Mutational analysis of a nanobody modelled against a bacteriocin immunity protein

The target was a bacteriocin immunity protein from Candidatus Roizmanbacteria, possibly a single domain of it. The binder was a 123-residue nanobody (VHH). All structures and binding effects described here were predicted by computation, and none was measured.

Target sequence: MSYLNNSKLIVGNVAMDLQRAASELYTNNDKLALVFLNHATKAINRSTDKELLKIYKKNIVKNLSYSNNEERIKISDKINTLSNILLTGLI

Starting nanobody: QVQLQESGGGLVQAGGSLRLSCTASGRTSSIIIMGWFRQAPGKDREFVAAIEWEDGSSDNAGSVKGRFTISRDNAKNTVYLQMNSLKPEDTAVYYCAAYAYGPYNPFGISTYWGQGTQVTVSS

The predicted pose of the binder on its target:
């Protein structure tokens, strides 16, 4: 049985993509992190939920540019925070 | 469950080329991304390349950019890694990876690994 309806399934998938992107960035797999980020953004752009799209576009990191490990970890944390916000909305 | 079978590894002289293949079977409709990792003796497994299954968008690790190309054939459930201008530093076991949504989202992305194929680049 599906645990979530179709619209919640899209948000759940996006949240999982973001969580994985954050994890990969945290461990220096920047290119793989970018693959998951791009996958998430494509999926959310197919959503008809305008408020969700607005929250996502406002909060999603624009690129993975950083000059040191501290900045990298902060970017990873921002991505994971957005994932957590989306997952909180599914309950 | 997804099963992955790699092939195409072997011994090659520096400057040579190899093409690796990885065929997925089982619950392949849930796959969203496939990729390649490698592990040299005494080192951690490292990312090489990945491709989005639906549209073929791809990215490579910086160390292989311009030399390695990932591609896919959706009809055959297969990804390829074309490795050109091989160097001794590319010697490693190469692992295929598949990333799939689980049957109960949001319970995460499952990662499936092949058993690996050896690539040895002699000088």
């Amino acid at each position: 049985m599906s645990y979530l309806n179709n619209s919640k399934l899209i948000v759940g998938n996006v949240a999982m993509d973001l969580q994985r992107a954050a994890s990969e960035l945290y461990t220096n797999n920047d290119k793989l992190a970018l693959v998951f980020l791009n996958h998430a953004t494509k999926a959310i752009n197919r959503s008809t939920d305008k408020e969700l799209l607005k929250i996502y576009k406002k909060n999603i990191v624009k690129n993975l540019s950083y000059s040191n490990n501290e900045e990298r970890i902060k970017i990873s944390d921002k991505i994971n925070t957005l994932s957590n916000i989306l997952l909180t909305g599914l309950i | 469950q997804v099963q992955l079978q790699e092939s195409g590894g072997g011994l090659v002289q520096a400057g040579g080329s190899l093409r690796l293949s990885c065929t997925a079977s089982g619950r392949t409709s849930s796959i969203i991304i496939m990729g390649w990792f490698r592990q040299a003796p005494g080192k951690d497994r490292e990312f090489v390349a990945a491709i989005e299954w639906e549209d073929g968008s791809s990215d490579n690790a910086g160390s292989v950019k311009g030399r390695f190309t990932i591609s896919r054939d959706n009809a055959k459930n297969t990804v390829y890694l074309q490795m050109n201008s091989l160097k001794p530093e590319d010697t490693a076991v190469y692992y295929c990876a598949a990333y799939a949504y689980g049957p109960y989202n949001p319970f995460g992305i499952s990662t499936y690994w092949g058993q690996g194929t050896q690539v040895t680049v002699s000088s």

Residues are numbered sequentially along each chain, without an antibody numbering scheme. The site on the target was largely helical, with hydrophobic M16, L32, V35 and F36 lying among polar N13, D17, R20, K31, H39 and K42. The nanobody met it with all three CDR loops and with framework residues F37 and F47. Each variant was made from, and compared with, the best design so far, termed the reference.

1. The first variant combined E to S at position 52 in CDR2 with P to F at position 106 in CDR3. E52 had packed against target H39 and formed a salt bridge with K42, whereas P106 had no stable contact. The predicted effect of the pair was much weaker binding, and the starting design remained the reference. No reliable pose emerged. Serine cannot supply the charge pairing, and removing proline may have loosened CDR3, but the two effects could not be separated.

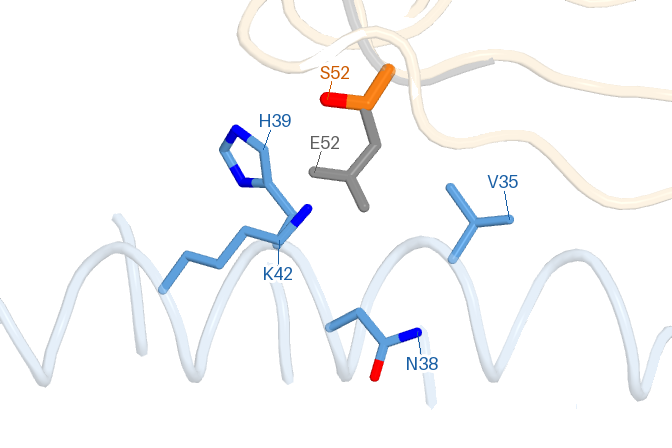
E to S at position 52 with target V35, N38, H39 and K42; in the close-ups, old side chains are gray, new ones orange and target residues blue. Only one of the repeated predictions is pictured each time, with dashes for its possible hydrogen bonds; a bond that most other predictions lack is treated as absent in the text.

2. The mutation Y to M at position 104 replaced a CDR3 residue with no consistent target contact. Calculations indicated that it was roughly neutral toward complex formation, and the reference was unchanged. Methionine made no lasting contact either, suggesting that the interface did not depend on this aromatic ring.

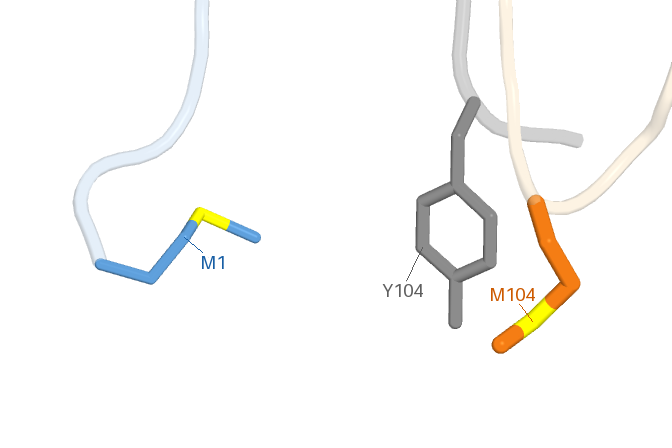
Y to M at position 104, with target M1.

3. E to H at position 52 altered only the glutamate that engaged target H39 and K42. Predicted association was strongly disfavored relative to the reference, and the mutation was dropped. The complex could not be modelled with confidence. Histidine is bulkier and usually uncharged, so the result pointed to a need for an acidic partner opposite K42.

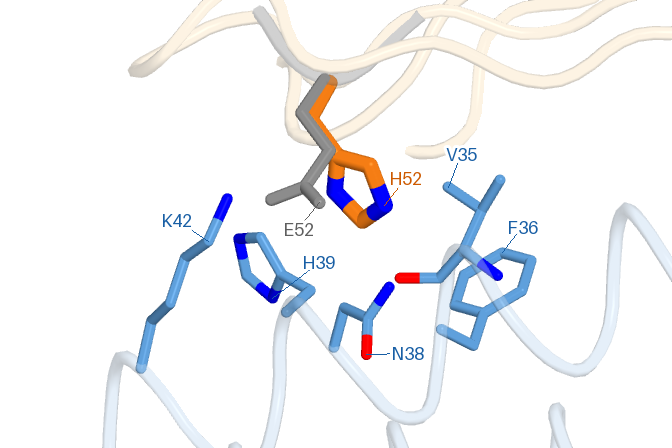
E to H at position 52, with target H39, K42 and their neighbors.

4. In CDR1, I to E at position 32 replaced a hydrophobic residue that packed against target H39. The predicted effect was stronger binding, and this variant became the reference. E32 preserved the packing and added a hydrogen bond to H39, while binder E52 gained packing against K42. Glutamate probably suited the histidine because its methylene groups can lie against the ring while its carboxylate accepts a hydrogen bond.

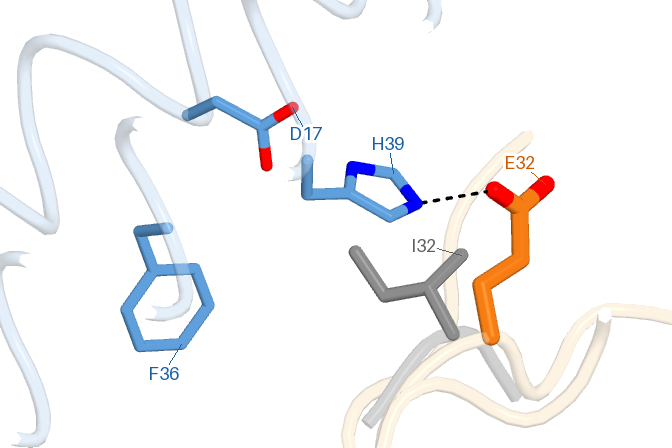
I to E at position 32, with target D17, F36 and H39.

5. I to F at position 109 enlarged a CDR3 side chain that rested on target M16, R20 and F36. Calculations indicated that this greatly disfavored complex formation, so it was not kept. No dependable pose was obtained. The rigid ring may have been too large for the space among these residues, despite its hydrophobic character.

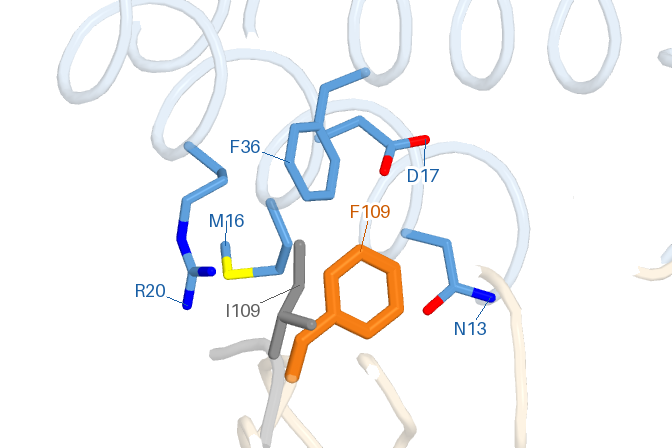
I to F at position 109, with target M16, R20, F36 and their neighbors.

6. This variant paired E to Q at position 52 with Y to L at position 99 in CDR3. E52 had packed against target H39 and K42 and formed a salt bridge with the latter, and Y99 had lain against R20 and F36. Modelled association fell far below that of the reference, which was retained. The binder could not be placed reliably. Glutamine keeps the shape of glutamate without its charge, consistent with the earlier results at position 52, but loss of the ring at position 99 could also have been responsible.

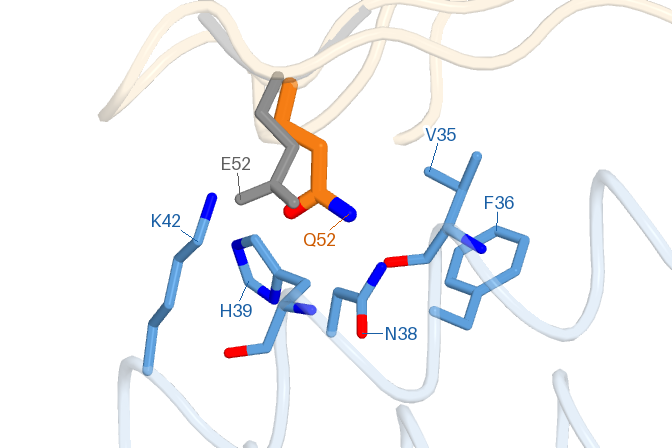
E to Q at position 52, with target H39, K42 and their neighbors.

7. I to V at position 33 shortened a CDR1 residue that packed against target V35, F36 and H39. Binding was expected to become much weaker, and the mutation was discarded. No trustworthy pose was found. Since valine lacks only one methylene group, the result suggested that this patch required a close steric fit as well as hydrophobicity.

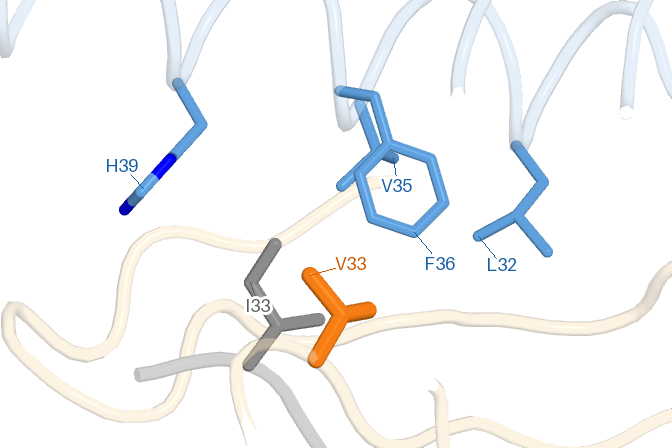
I to V at position 33, with target L32, V35, F36 and H39.

8. T to N at position 111 changed a CDR3 residue that hydrogen-bonded to target R20. In the calculations it strongly disfavored complex formation, and the reference stood. The binding geometry was left uncertain. Asparagine can also accept hydrogen bonds, so its different reach, or the loss of a beta-branched residue supporting the loop, may have mattered more than polarity.

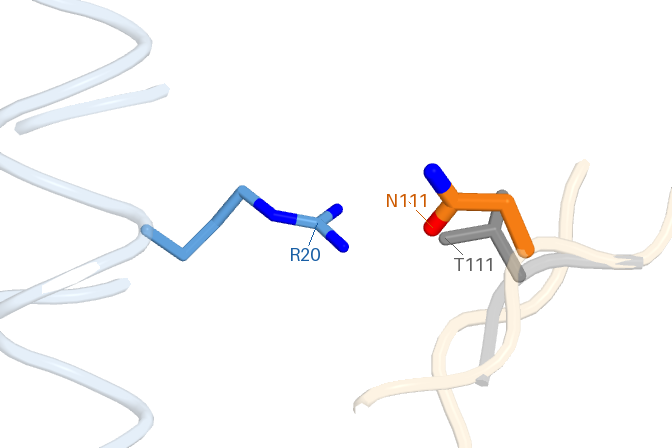
T to N at position 111, with target R20.

9. D to E at position 59 lengthened a CDR2 residue that packed against target K31 and formed a salt bridge with it. For this variant, predicted association was favored over the reference, and it became the new reference. E59 packed against target L34 and V35, and the K31 contacts were absent from this model. The extra methylene group probably brought hydrophobic surface within reach while preserving the negative charge.

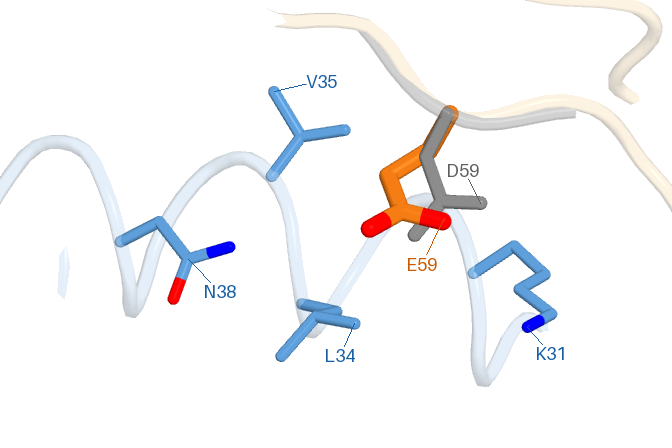
D to E at position 59, with target K31, L34, V35 and N38.

10. A to G at position 100 removed a methyl group from a CDR3 residue with no persistent target contact. The computed effect was weaker binding, and alanine was retained. Glycine likewise made no stable contact, although binder Y99 gained packing against target R20. The contacts did not explain the decline, which may have reflected a more flexible loop.

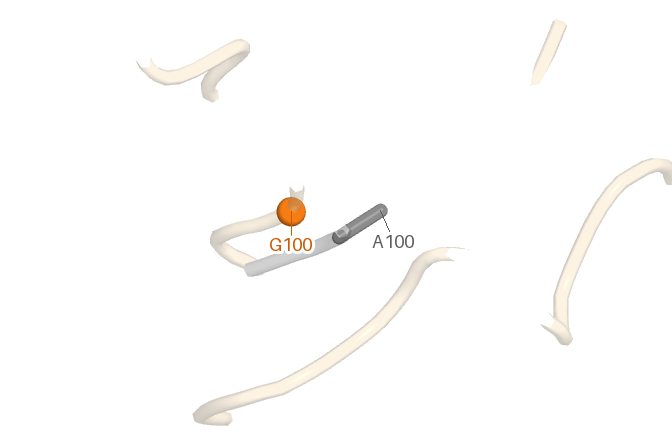
A to G at position 100, with no target residue near enough to be drawn.

11. Y to E at position 101 replaced a CDR3 tyrosine that packed against target N13, D17 and H39 and hydrogen-bonded to D17. Calculations indicated that complex formation was heavily disfavored, and the variant was set aside. It gave no credible pose. Glutamate removed both the ring and the hydroxyl donor, and its charge was probably repelled by D17.

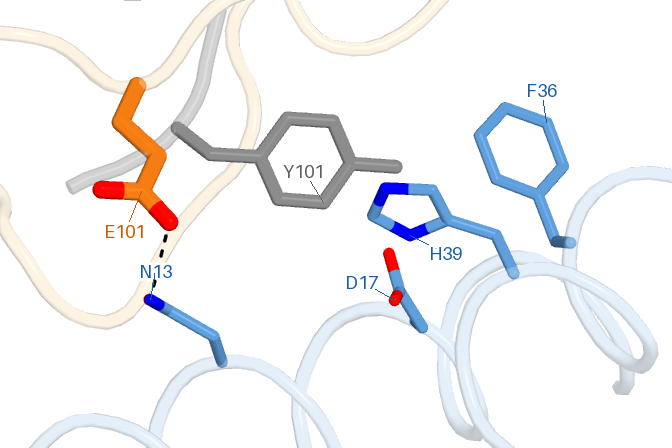
Y to E at position 101, with target N13, D17, F36 and H39.

12. I to H at position 33 placed a polar ring where isoleucine had contacted target V35, F36 and H39. Predicted association was far less favorable than for the reference, which was kept. The models did not settle on a reliable complex. Together with the valine result, this suggested that both the size and the aliphatic character of isoleucine mattered.

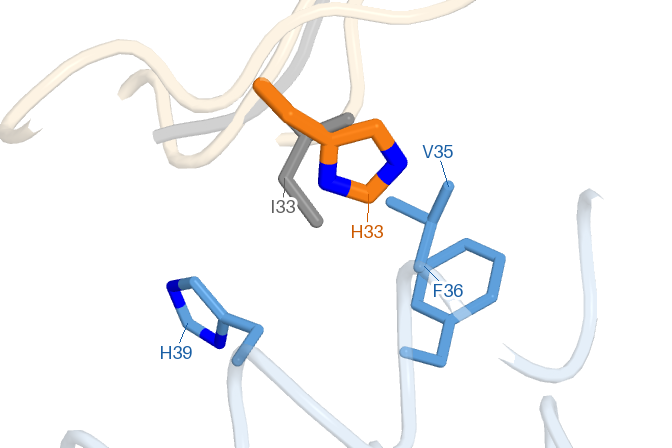
I to H at position 33, with target V35, F36 and H39.

13. Y to W at position 101 was combined with G to D at position 108, both in CDR3. Y101 had engaged target N13, D17 and H39, while G108 only grazed M16. The expected effect was much weaker binding, and neither mutation was carried forward. No pose could be assigned with confidence. Tryptophan is larger and lacks the hydroxyl suited to D17, and aspartate may have strained a glycine-dependent backbone; either could account for the result.

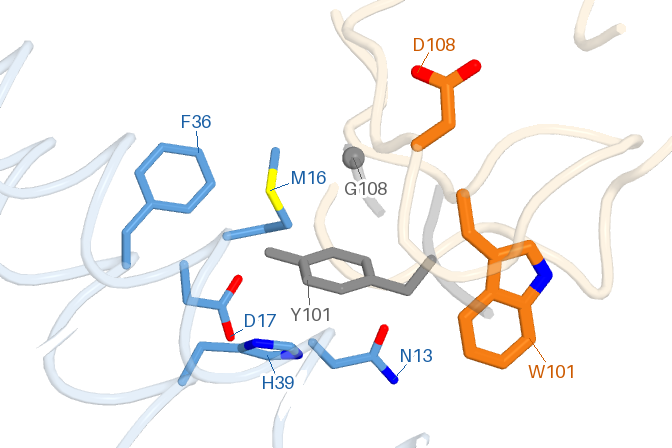
Y to W at position 101 and G to D at position 108, with target N13, M16, D17, F36 and H39.

14. Y to G at position 99 was tested with G to R at position 108. In the reference, Y99 packed against target F36, and G108 made marginal contact with M16. Calculations indicated that the pair sharply disfavored complex formation, and it was rejected. The position of the binder was again uncertain. Lost aromatic packing, or a large cation introduced near target R20, offered plausible explanations, but neither position had been varied alone.

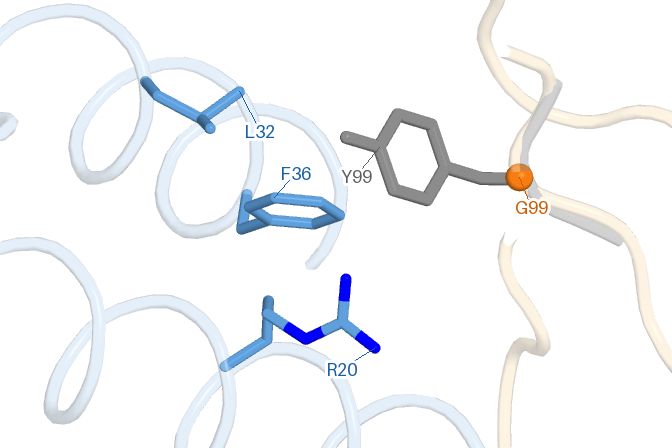
Y to G at position 99, with target R20, L32 and F36.

15. F to Y at position 107 added a hydroxyl to a CDR3 residue that only brushed target M16. Predicted association was on par with the reference, so phenylalanine stayed. Y107 had no sustained target contact, and the hydroxyl apparently found no useful partner.

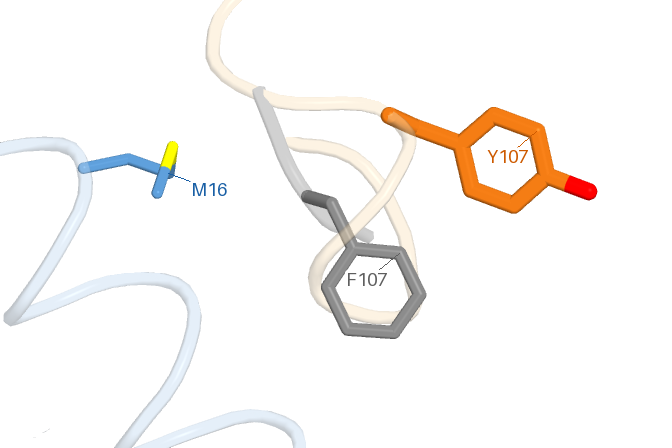
F to Y at position 107, with target M16.

16. W to L at position 53 in CDR2 was combined with I to P at position 109. W53 had no stable target contact, while I109 packed against target M16 and F36. The modelled effect was stronger binding, and the variant became the reference. Neither new residue contacted the target consistently, but target R20 gained packing from binder Y99 and hydrogen bonds from Y101 and the backbone of A100. Compact proline, unlike phenylalanine, may have let CDR3 settle around R20, although its contribution could not be distinguished from that of L53.

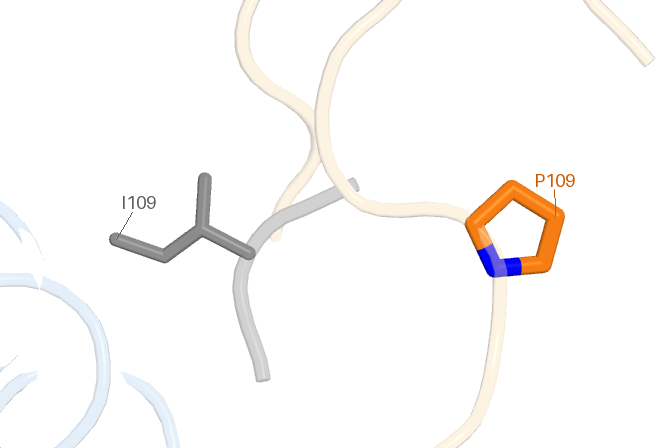
I to P at position 109, with no target residue near enough to be drawn.

The best design overall carried I to E at position 32, W to L at position 53, D to E at position 59 and I to P at position 109. It was predicted to bind far better than the starting nanobody, with a confidently modelled interface.

Final nanobody: QVQLQESGGGLVQAGGSLRLSCTASGRTSSIEIMGWFRQAPGKDREFVAAIELEDGSSENAGSVKGRFTISRDNAKNTVYLQMNSLKPEDTAVYYCAAYAYGPYNPFGPSTYWGQGTQVTVSS

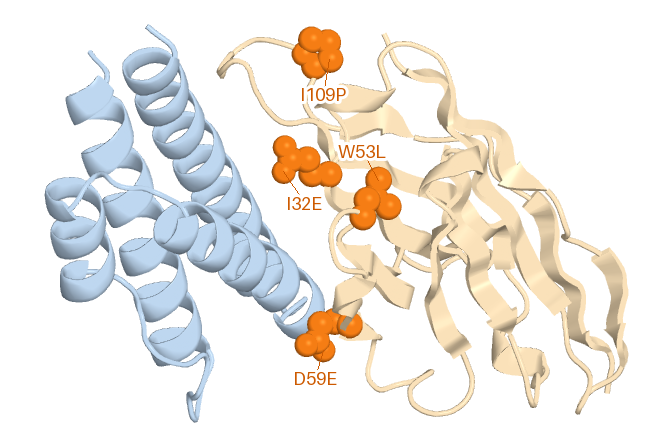
The final complex, with the target in pale blue, the binder in pale orange and side chains that differ from the start as orange spheres.

The predictions favored a closely fitted hydrophobic center bordered by acidic residues. Binder I33 covered target V35, F36 and H39, supported by A50 against V35 and by framework F37 and F47 against L32. At the border, glutamate was preferred at position 32, for hydrogen bonding to target H39, and at position 52, opposite K42, which binder D55 and S57 also engaged. Binder E54 paired with target R46. Glutamate was also preferred at position 59, where in the final model it both packed against target V35 and formed a salt bridge with K31.

In CDR3, the models favored tyrosine at position 99, against target R20 and F36, and at position 101, hydrogen-bonded to D17 and R20. The backbone also contributed, with binder A100 and S110 bonding to target R20 and G102 to N13. Proline at position 109 was favorable in combination with L53, while positions 104 and 107 tolerated the substitutions tested.

The predictions argued against removing the charge at position 52, shortening I33 or making it polar, placing an acid at position 101, and introducing a bulky ring at position 109. They also supported keeping A100 and T111 and, less certainly because it was changed only alongside other mutations, G108.